The target was the Roadblock/LAMTOR2 domain-containing protein of Deinococcus radiodurans: MRHFPASLWSCESCGGFLLCLKRRPVLSASVAASVPFALQRSFPMTMLSKPERLKSILQNLRISLPELRGAMVATTDGLPIAQAFSDNTDANRVAAMAATALGLGKRINDTLGTGSLNEMSVSGVDGQVFIYSVGAKGVLAVVAPAGTNLGLLHMEARDAAQAVASVL

The starting binder was a 114-residue nanobody, numbered here sequentially along the chain: QVQLVETGGGLVQPGGSLRLSCTASGFTGTINRMTWYRQAPGKQRELVAVIYVKDGLINYTDSVRGRFTISRDNTKNMVYLQMNSLKPEDTAVYYCNVGYEASWGQGTQVTVSS

A model of the two together, with the target as the first chain:
């Protein structure tokens, strides 16, 4: 009988593993977990409430970036408004932390003379969190796994943030 | 308020072609992101193609790259999807979106079967 392949090990560093998994394997696992709310299909355009509109925008962001673990809209005071996460996430804690981080990022830029904040990020070994200012009072947090295409992520997140700002 | 109307779907044999059109009305401001999505029966909606007007960038999901072409008409906020070399796996309801608009249109059905 052939040895069970150590190819699972070598594939992560071989030319195929990173490319094979970057967009598809993480996608399928994450997407399957994220399907609980499809309210968009049953509503006329004008009948969506503000929280439902925000939720729809976050779900569209996850469709565009299927590898995302989730996204959240909060106030700068740290109150969650809408979320779309793959797993069970403590929205109140995340919203409070995201608002604090955004405020700290703004103060760092002010102190060091680096201009208006583009985004605040926190990088861990297994992923990254990106935090964007949304209008005057909003915060968008986006959680991505390691190896995410950051250029594409920022383009999508900034367009989503603009849509969120127009709802707030 | 924004309205999205998709047209151009239909029944086609494998290897055939269709051209989808999307009209977006009621949108204020400039539109940067124009997209096509699709949803097959029992599956989640997925991205098919995107154009970023300001950046001059176009991207496709891997399964349609080289077969589908997204384009737009700036003067009318219209988005098109030229679909060539159609496969049964392309069978779905196709939706357009502009910006990150929260509302969806009715979509247009594309069916590829022999």
């Amino acid at each position: 009988m052939r040895h069970f392949p150590a190819s699972l090990w070598s594939c992560e560093s071989c030319g195929g593993f990173l490319l094979c998994l970057k967009r598809r394997p993480v996608l399928s696992a994450s997407v399957a977990a994220s399907v609980p709310f499809a309210l968009q299909r049953s509503f006329p355009m004008t009948m969506l409430s503000k929280p439902e509109r925000l939720k729809s925008i976050l779900q569209n962001l996850r469709i565009s970036l299927p590898e995302l673990r989730g996204a959240m809209v909060a106030t700068t005071d740290g109150l969650p408004i809408a979320q779309a996460f793959s797993d069970n996430t403590d929205a109140n804690r995340v919203a409070a932390m995201a608002a604090t981080a955004l405020g700290l990022g703004k103060r760092i830029n002010d102190t060091l003379g680096t201009g208006s904040l583009n985004e605040m990020s926190v990088s861990g070994v297994d992923g990254q969190v990106f935090i964007y200012s949304v209008g005057a009072k909003g915060v968008l947090a986006v959680v991505a796994p390691a190896g995410t295409n950051l250029g594409l992520l920022h383009m999508e997140a900034r367009d989503a943030a603009q849509a969120v700002a127009s709802v707030l | 308020q924004v309205q999205l109307v998709e047209t151009g779907g239909g029944l086609v044999q494998p290897g055939g072609s269709l051209r989808l059109s999307c009209t977006a009305s009621g949108f204020t401001g400039t539109i940067n992101r124009m997209t096509w999505y699709r949803q097959a029966p029992g599956k989640q909606r997925e991205l098919v193609a995107v154009i970023y007007v300001k950046d001059g960038l176009i991207n496709y999901t891997d399964s349609v790259r080289g077969r589908f072409t997204i384009s737009r008409d700036n003067t009318k906020n219209m988005v098109y999807l030229q679909m060539n070399s159609l496969k049964p796996e392309d069978t779905a309801v196709y939706y357009c979106n502009v910006g990150y608009e929260a509302s969806w249109g009715q979509g247009t059905q594309v069916t590829v079967s022999s």

The site lay mainly on two helical stretches of the target, R53 to S64 and L152 to A163, with T46 and L48 in a nearby loop. The nanobody's CDR3 ran along the first stretch, CDR2 met the second, CDR1 touched both, and framework residues Y37 and W104 rested against target I63 and N60, respectively. All the structures and effects described here are a structural model's predictions, plausible but never checked by measurement. Each mutant was made from, and compared with, the best design so far, called the reference.

The first mutant, Y100→K in CDR3, was predicted to destabilize the complex severely. The tyrosine had bridged both helical stretches, packing against target I57, N60, L61, D159 and A160 and hydrogen-bonding to S64 and E156. With lysine, the model could no longer place the nanobody reliably. Despite the acidic residues nearby, a flexible, charged chain was probably a poor substitute for a broad ring lying on partly hydrophobic surface.

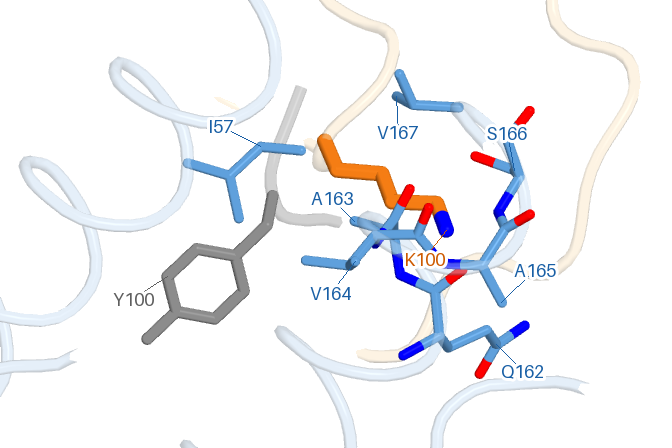
Y100→K overlaid on the reference pose near target I57 and Q162 to V167, with the old side chain gray, the new one orange and target residues blue. Throughout, dashed lines are the polar contacts of just the one model drawn; the discussion ignores those that don't recur across predictions.

With N97→R, also in CDR3, the modelled interface deteriorated sharply. The asparagine had only grazed target N60, yet the mutant had no well-defined binding mode. So faint a contact does not explain the loss, though arginine may have been too bulky for this spot.

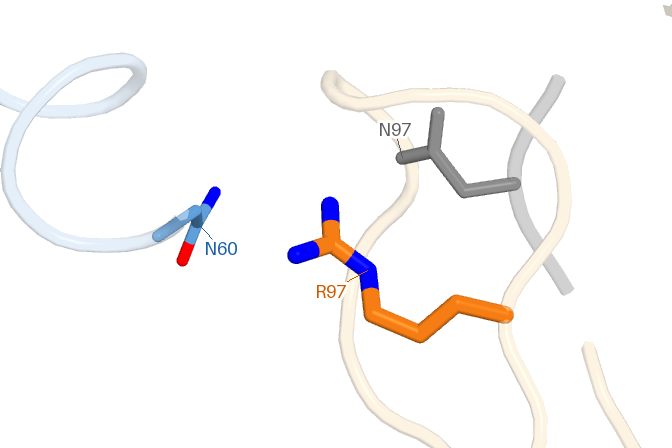
N97→R beside target N60.

Y100→L together with A102→Q was predicted to be very harmful. Binder A102 had sat against target R53, its backbone hydrogen-bonded to S56, and the double mutant found no dependable placement. Leucine kept a hydrophobic side chain at 100 but lacked the tyrosine's reach and hydroxyl. That could have been enough, although the larger glutamine might also have contributed.

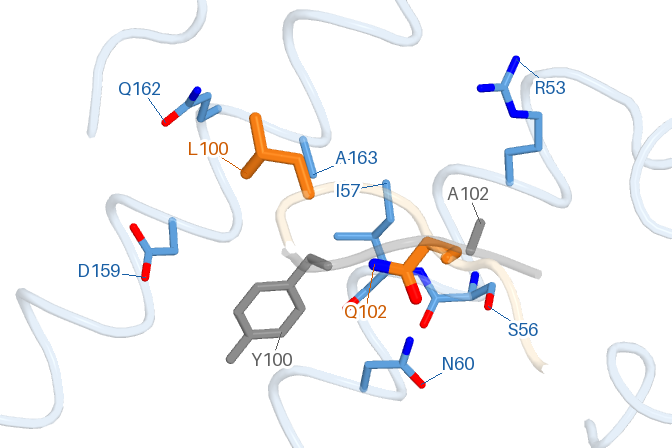
Y100→L and A102→Q overlaid on the reference pose, with target R53, S56, I57, N60 and D159.

The CDR3 mutation S103→P was predicted to destabilize the complex. The serine had lain against target M45 and hydrogen-bonded to its backbone. Proline made no lasting contact, and the nanobody adopted a different pose. Losing the hydroxyl or constraining the end of the loop could each have been responsible, and the starting design remained the reference.

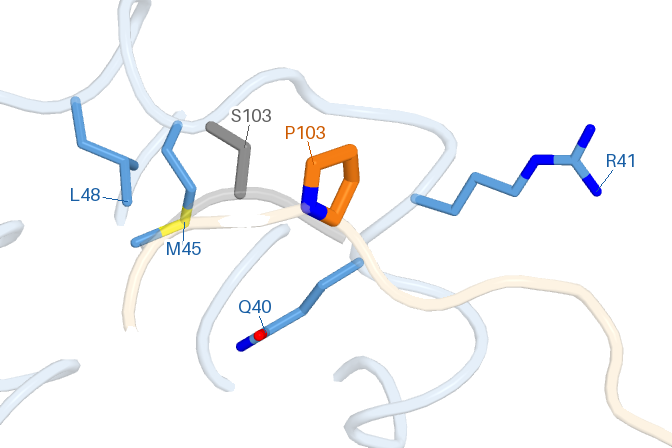
S103→P with target Q40, R41, M45 and L48.

When G56→N in CDR2 was combined with A102→P in CDR3, the modelled interface improved. Binder position 56 had no persistent contact with the target before or after. P102 kept alanine's packing on target R53 and its backbone hydrogen bond to S56, and in a shifted pose it also reached I57. A proline ring offers extra nonpolar surface and stiffens a loop, which makes it the more obvious explanation, but neither mutation was tested alone. Both were carried forward in the new reference.

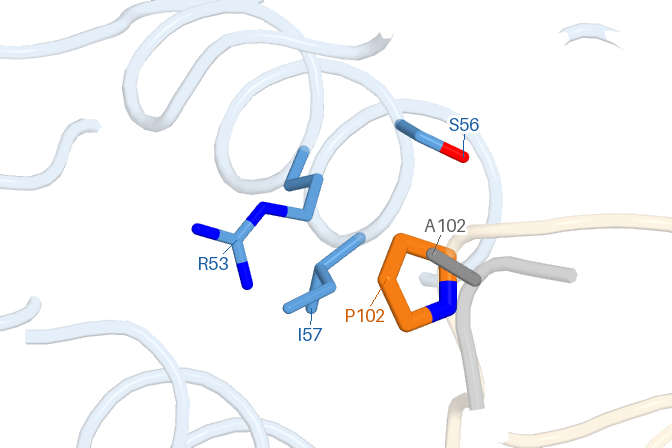
A102→P with target R53, S56 and I57.

T30→H in CDR1 was predicted to be harmless, with no real gain either. The threonine had just brushed target Q162, and after a shift in pose the histidine had no regular partner. This peripheral position seemed to contribute little, and the threonine stayed.

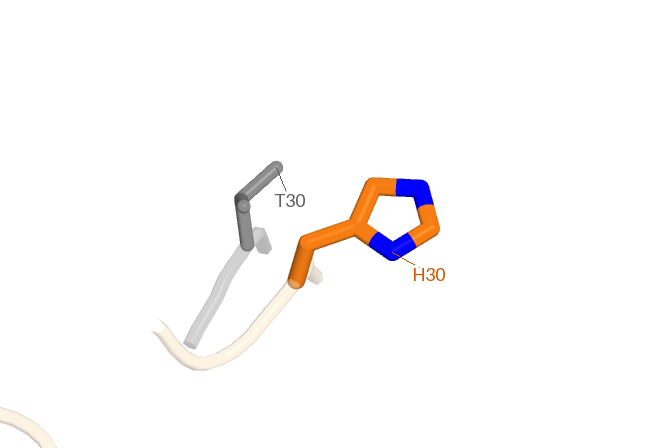
T30→H, with the old binder overlaid on the new pose and no target residue near enough to draw.

The pair Y100→V and P102→W made the modelled interface deteriorate drastically. No credible pose remained to replace the tyrosine's packing across the two helices or the proline's fit against target R53 and I57. Valine was probably too short to span the site, and tryptophan may have crowded the helix, but their effects could not be separated.

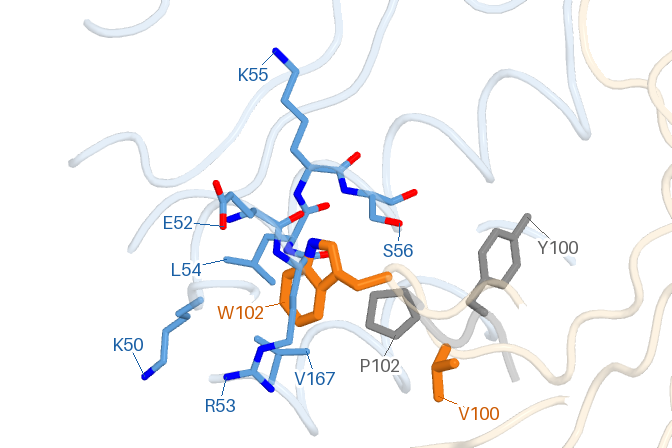
Y100→V and P102→W overlaid on the reference pose, with target K50, E52 to S56 and V167.

Two CDR2 mutations, D55→E and L57→F, together left the modelled interface about as good as before. Binder D55 and L57 had both leaned on target M155, and their replacements did the same, although the pose was different. Methionine can pack against aliphatic and aromatic groups alike, which may be why it accommodated the pair. The reference was kept.

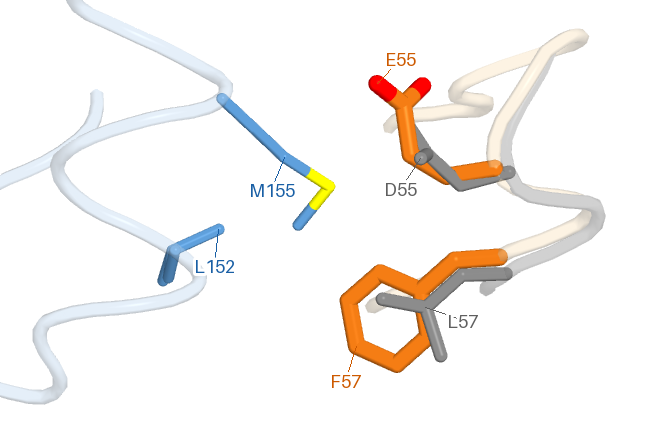
D55→E and L57→F with target L152 and M155.

L57→T was predicted to be harmful. Unlike the leucine, threonine did not stay in touch with target M155, and as the pose shifted, binder D55 lost its contact with that methionine too. A short, β-branched side chain here apparently loosened this edge of CDR2.

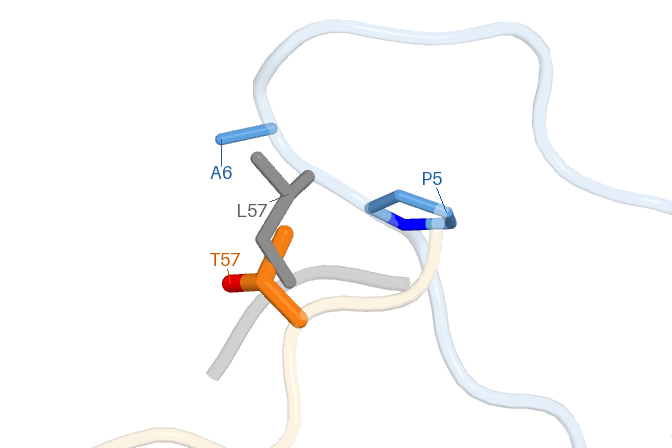
L57→T, with the old binder overlaid on the new pose, near target P5 and A6.

N32→T in CDR1 with Y52→I in CDR2 was predicted to destabilize the complex greatly. Binder N32 had packed against target D159 and hydrogen-bonded to it, while Y52 had covered L152, M155 and E156 and hydrogen-bonded to E156. The mutant could not be positioned with any certainty. Isoleucine has no hydroxyl and threonine has less reach than asparagine, so either change might have weakened the hold on this acidic helix.

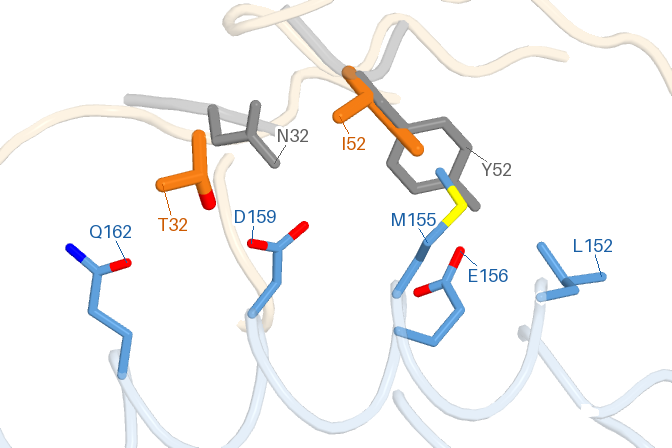
N32→T and Y52→I overlaid on the reference pose, with target L152, M155, E156, D159 and Q162.

The modelled interface deteriorated with D55→P in CDR2. Proline still packed against target M155, as aspartate had, but the pose moved and binder N32 lost its hydrogen bond to D159. The cost therefore seemed indirect, perhaps because proline restricted the loop's backbone and altered how the nanobody sat on the helix.

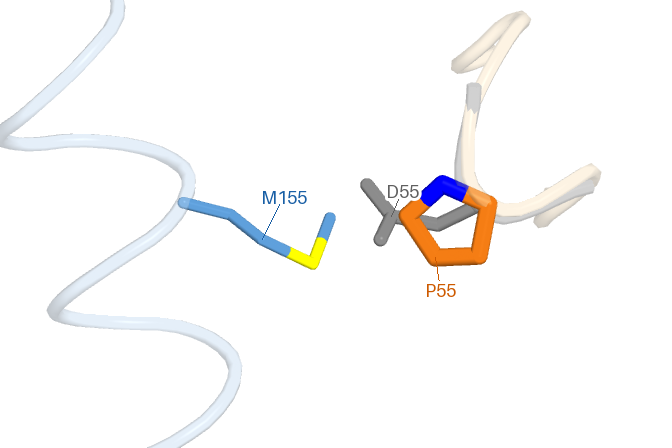
D55→P, with the old binder overlaid on the new pose, beside target M155.

A single mutation in CDR2, Y52→A, was predicted to be highly harmful. It removed both the ring that lay over target L152, M155 and E156 and the hydroxyl that bonded to E156, and no convincing pose survived. With nothing else changed, this marked the tyrosine as a likely anchor.

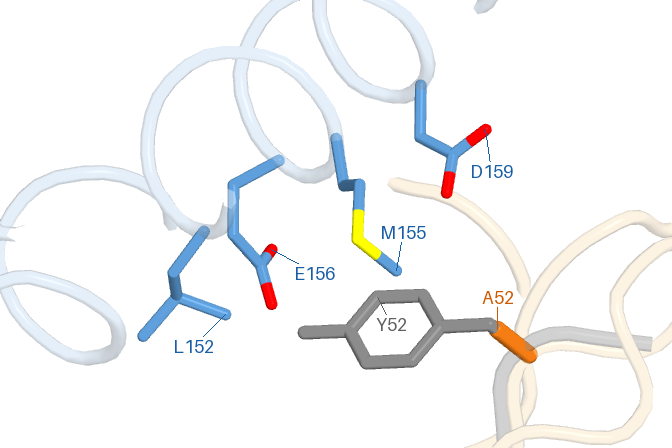
Y52→A overlaid on the reference pose, with target L152, M155, E156 and D159.

D55→E on its own was predicted to stabilize the complex. Glutamate packed against target M155 just as aspartate had, with a shift in pose, so the contacts offered no clear reason. Its extra methylene may have fitted the methionine better while preserving the charge. No such gain had appeared alongside L57→F, which suggests that the phenylalanine had offset it. E55 joined N56 and P102 in the new reference.

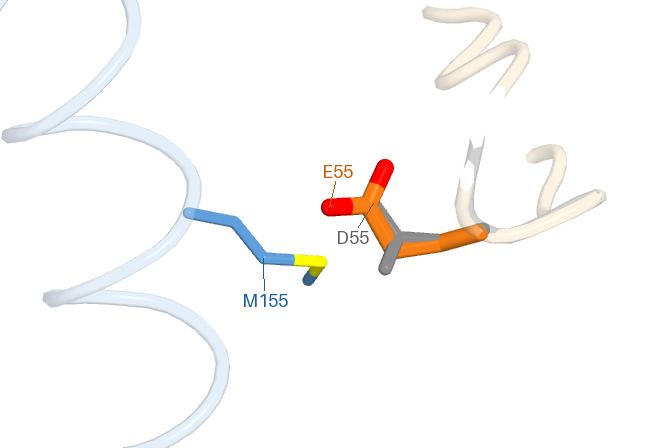
D55→E, with the old binder overlaid on the new pose, beside target M155.

Combining R33→Y in CDR1 with S103→N in CDR3 caused a steep deterioration of the modelled interface. The arginine had formed a salt bridge with target E156, packed against E156 and D159, and hydrogen-bonded to S64, whereas S103 by now only skimmed L48. The model failed to settle on a pose. Losing a positive charge beside acidic residues was the likelier cause, though the asparagine could not be excluded.

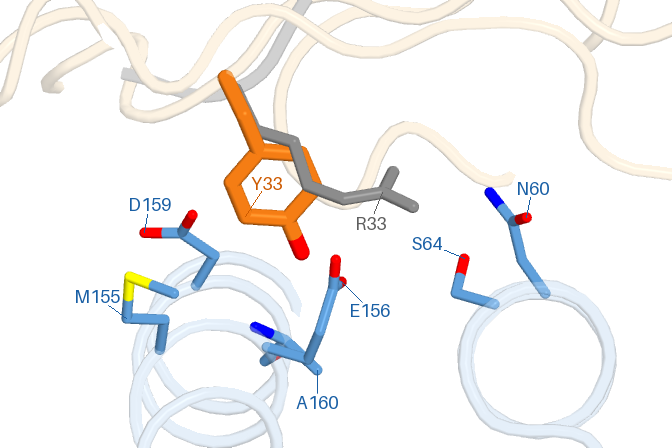
R33→Y overlaid on the reference pose, with target N60, S64, M155, E156, D159 and A160.

The mutant carrying Y52→D and N97→S was predicted to destabilize the complex heavily, and its placement on the target became uncertain. Aspartate gave up the tyrosine's packing and would have brought a negative charge close to target E156. Binder N97 had made only glancing contact with N60. Given the earlier result with alanine, the change at 52 could well have sufficed, but serine's share was unknown.

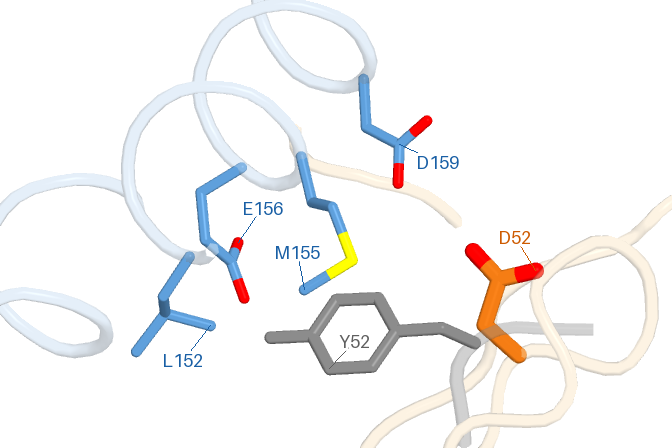
Y52→D overlaid on the reference pose, with target L152, M155, E156 and D159.

L57→E in CDR2 was predicted to be harmless but no better, so the leucine was retained. The pose shifted, and glutamate kept only a light touch on target M155. Close hydrophobic packing at 57 thus seemed dispensable, at least with E55 present. The earlier trouble with threonine may have owed more to its shape, or to the accompanying loss of contact at 55, than to its polarity.

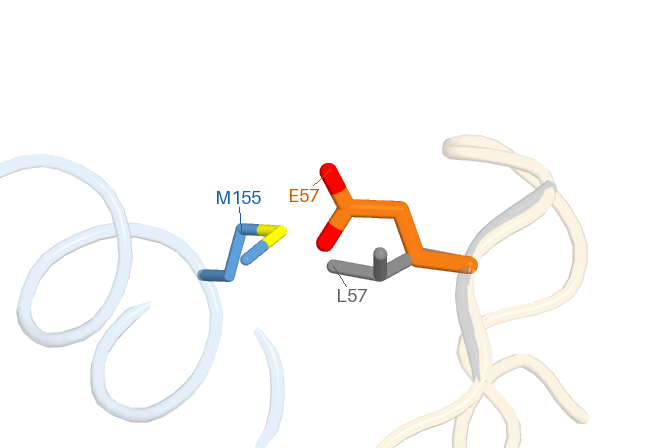
L57→E, with the old binder overlaid on the new pose, beside target M155.

R33→Y paired with L57→K was predicted to be severely harmful. The arginine's links to target S64, E156 and D159 and the leucine's contact with M155 gave way to an ill-defined complex. Both mutants containing R33→Y had fared equally poorly, which pointed to the lost arginine, although that mutation was never made alone and lysine's own effect remained open.

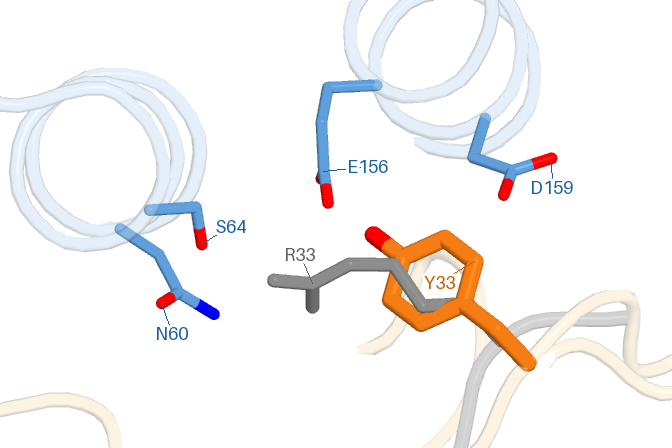
R33→Y overlaid on the reference pose, with target N60, S64, E156 and D159.

The best design overall carried D55→E, G56→N and A102→P: QVQLVETGGGLVQPGGSLRLSCTASGFTGTINRMTWYRQAPGKQRELVAVIYVKENLINYTDSVRGRFTISRDNTKNMVYLQMNSLKPEDTAVYYCNVGYEPSWGQGTQVTVSS

Its modelled interface was much improved over the start, though the prediction was only moderately confident.

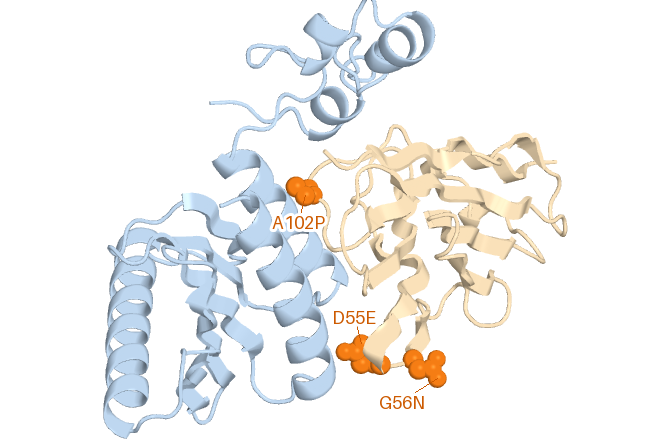
The whole final complex, with the target pale blue, the binder pale orange and the side chains that differ from the start as orange spheres.

For this target, the predictions favored a binder that spans both helices with aromatic side chains able to hydrogen-bond. Binder Y100 lay across target I57, N60, L61, D159 and A160, Y52 covered L152 and M155, and both bonded to E156. They also favored keeping a positive charge at binder 33 and an amide at 32, facing target E156 and D159, though the evidence there came from double mutants. Framework Y37 and W104, never varied, supported the interface around target N60.

The predicted gains came at the margins, from glutamate at binder 55 against target M155, and from a compact proline at 102 against target R53 and I57, introduced together with binder N56. Binder positions 30 and 57 allowed some variation. The predictions argued against replacing either anchoring tyrosine or R33, and against arginine at 97, threonine at 57 and proline at 55 or 103.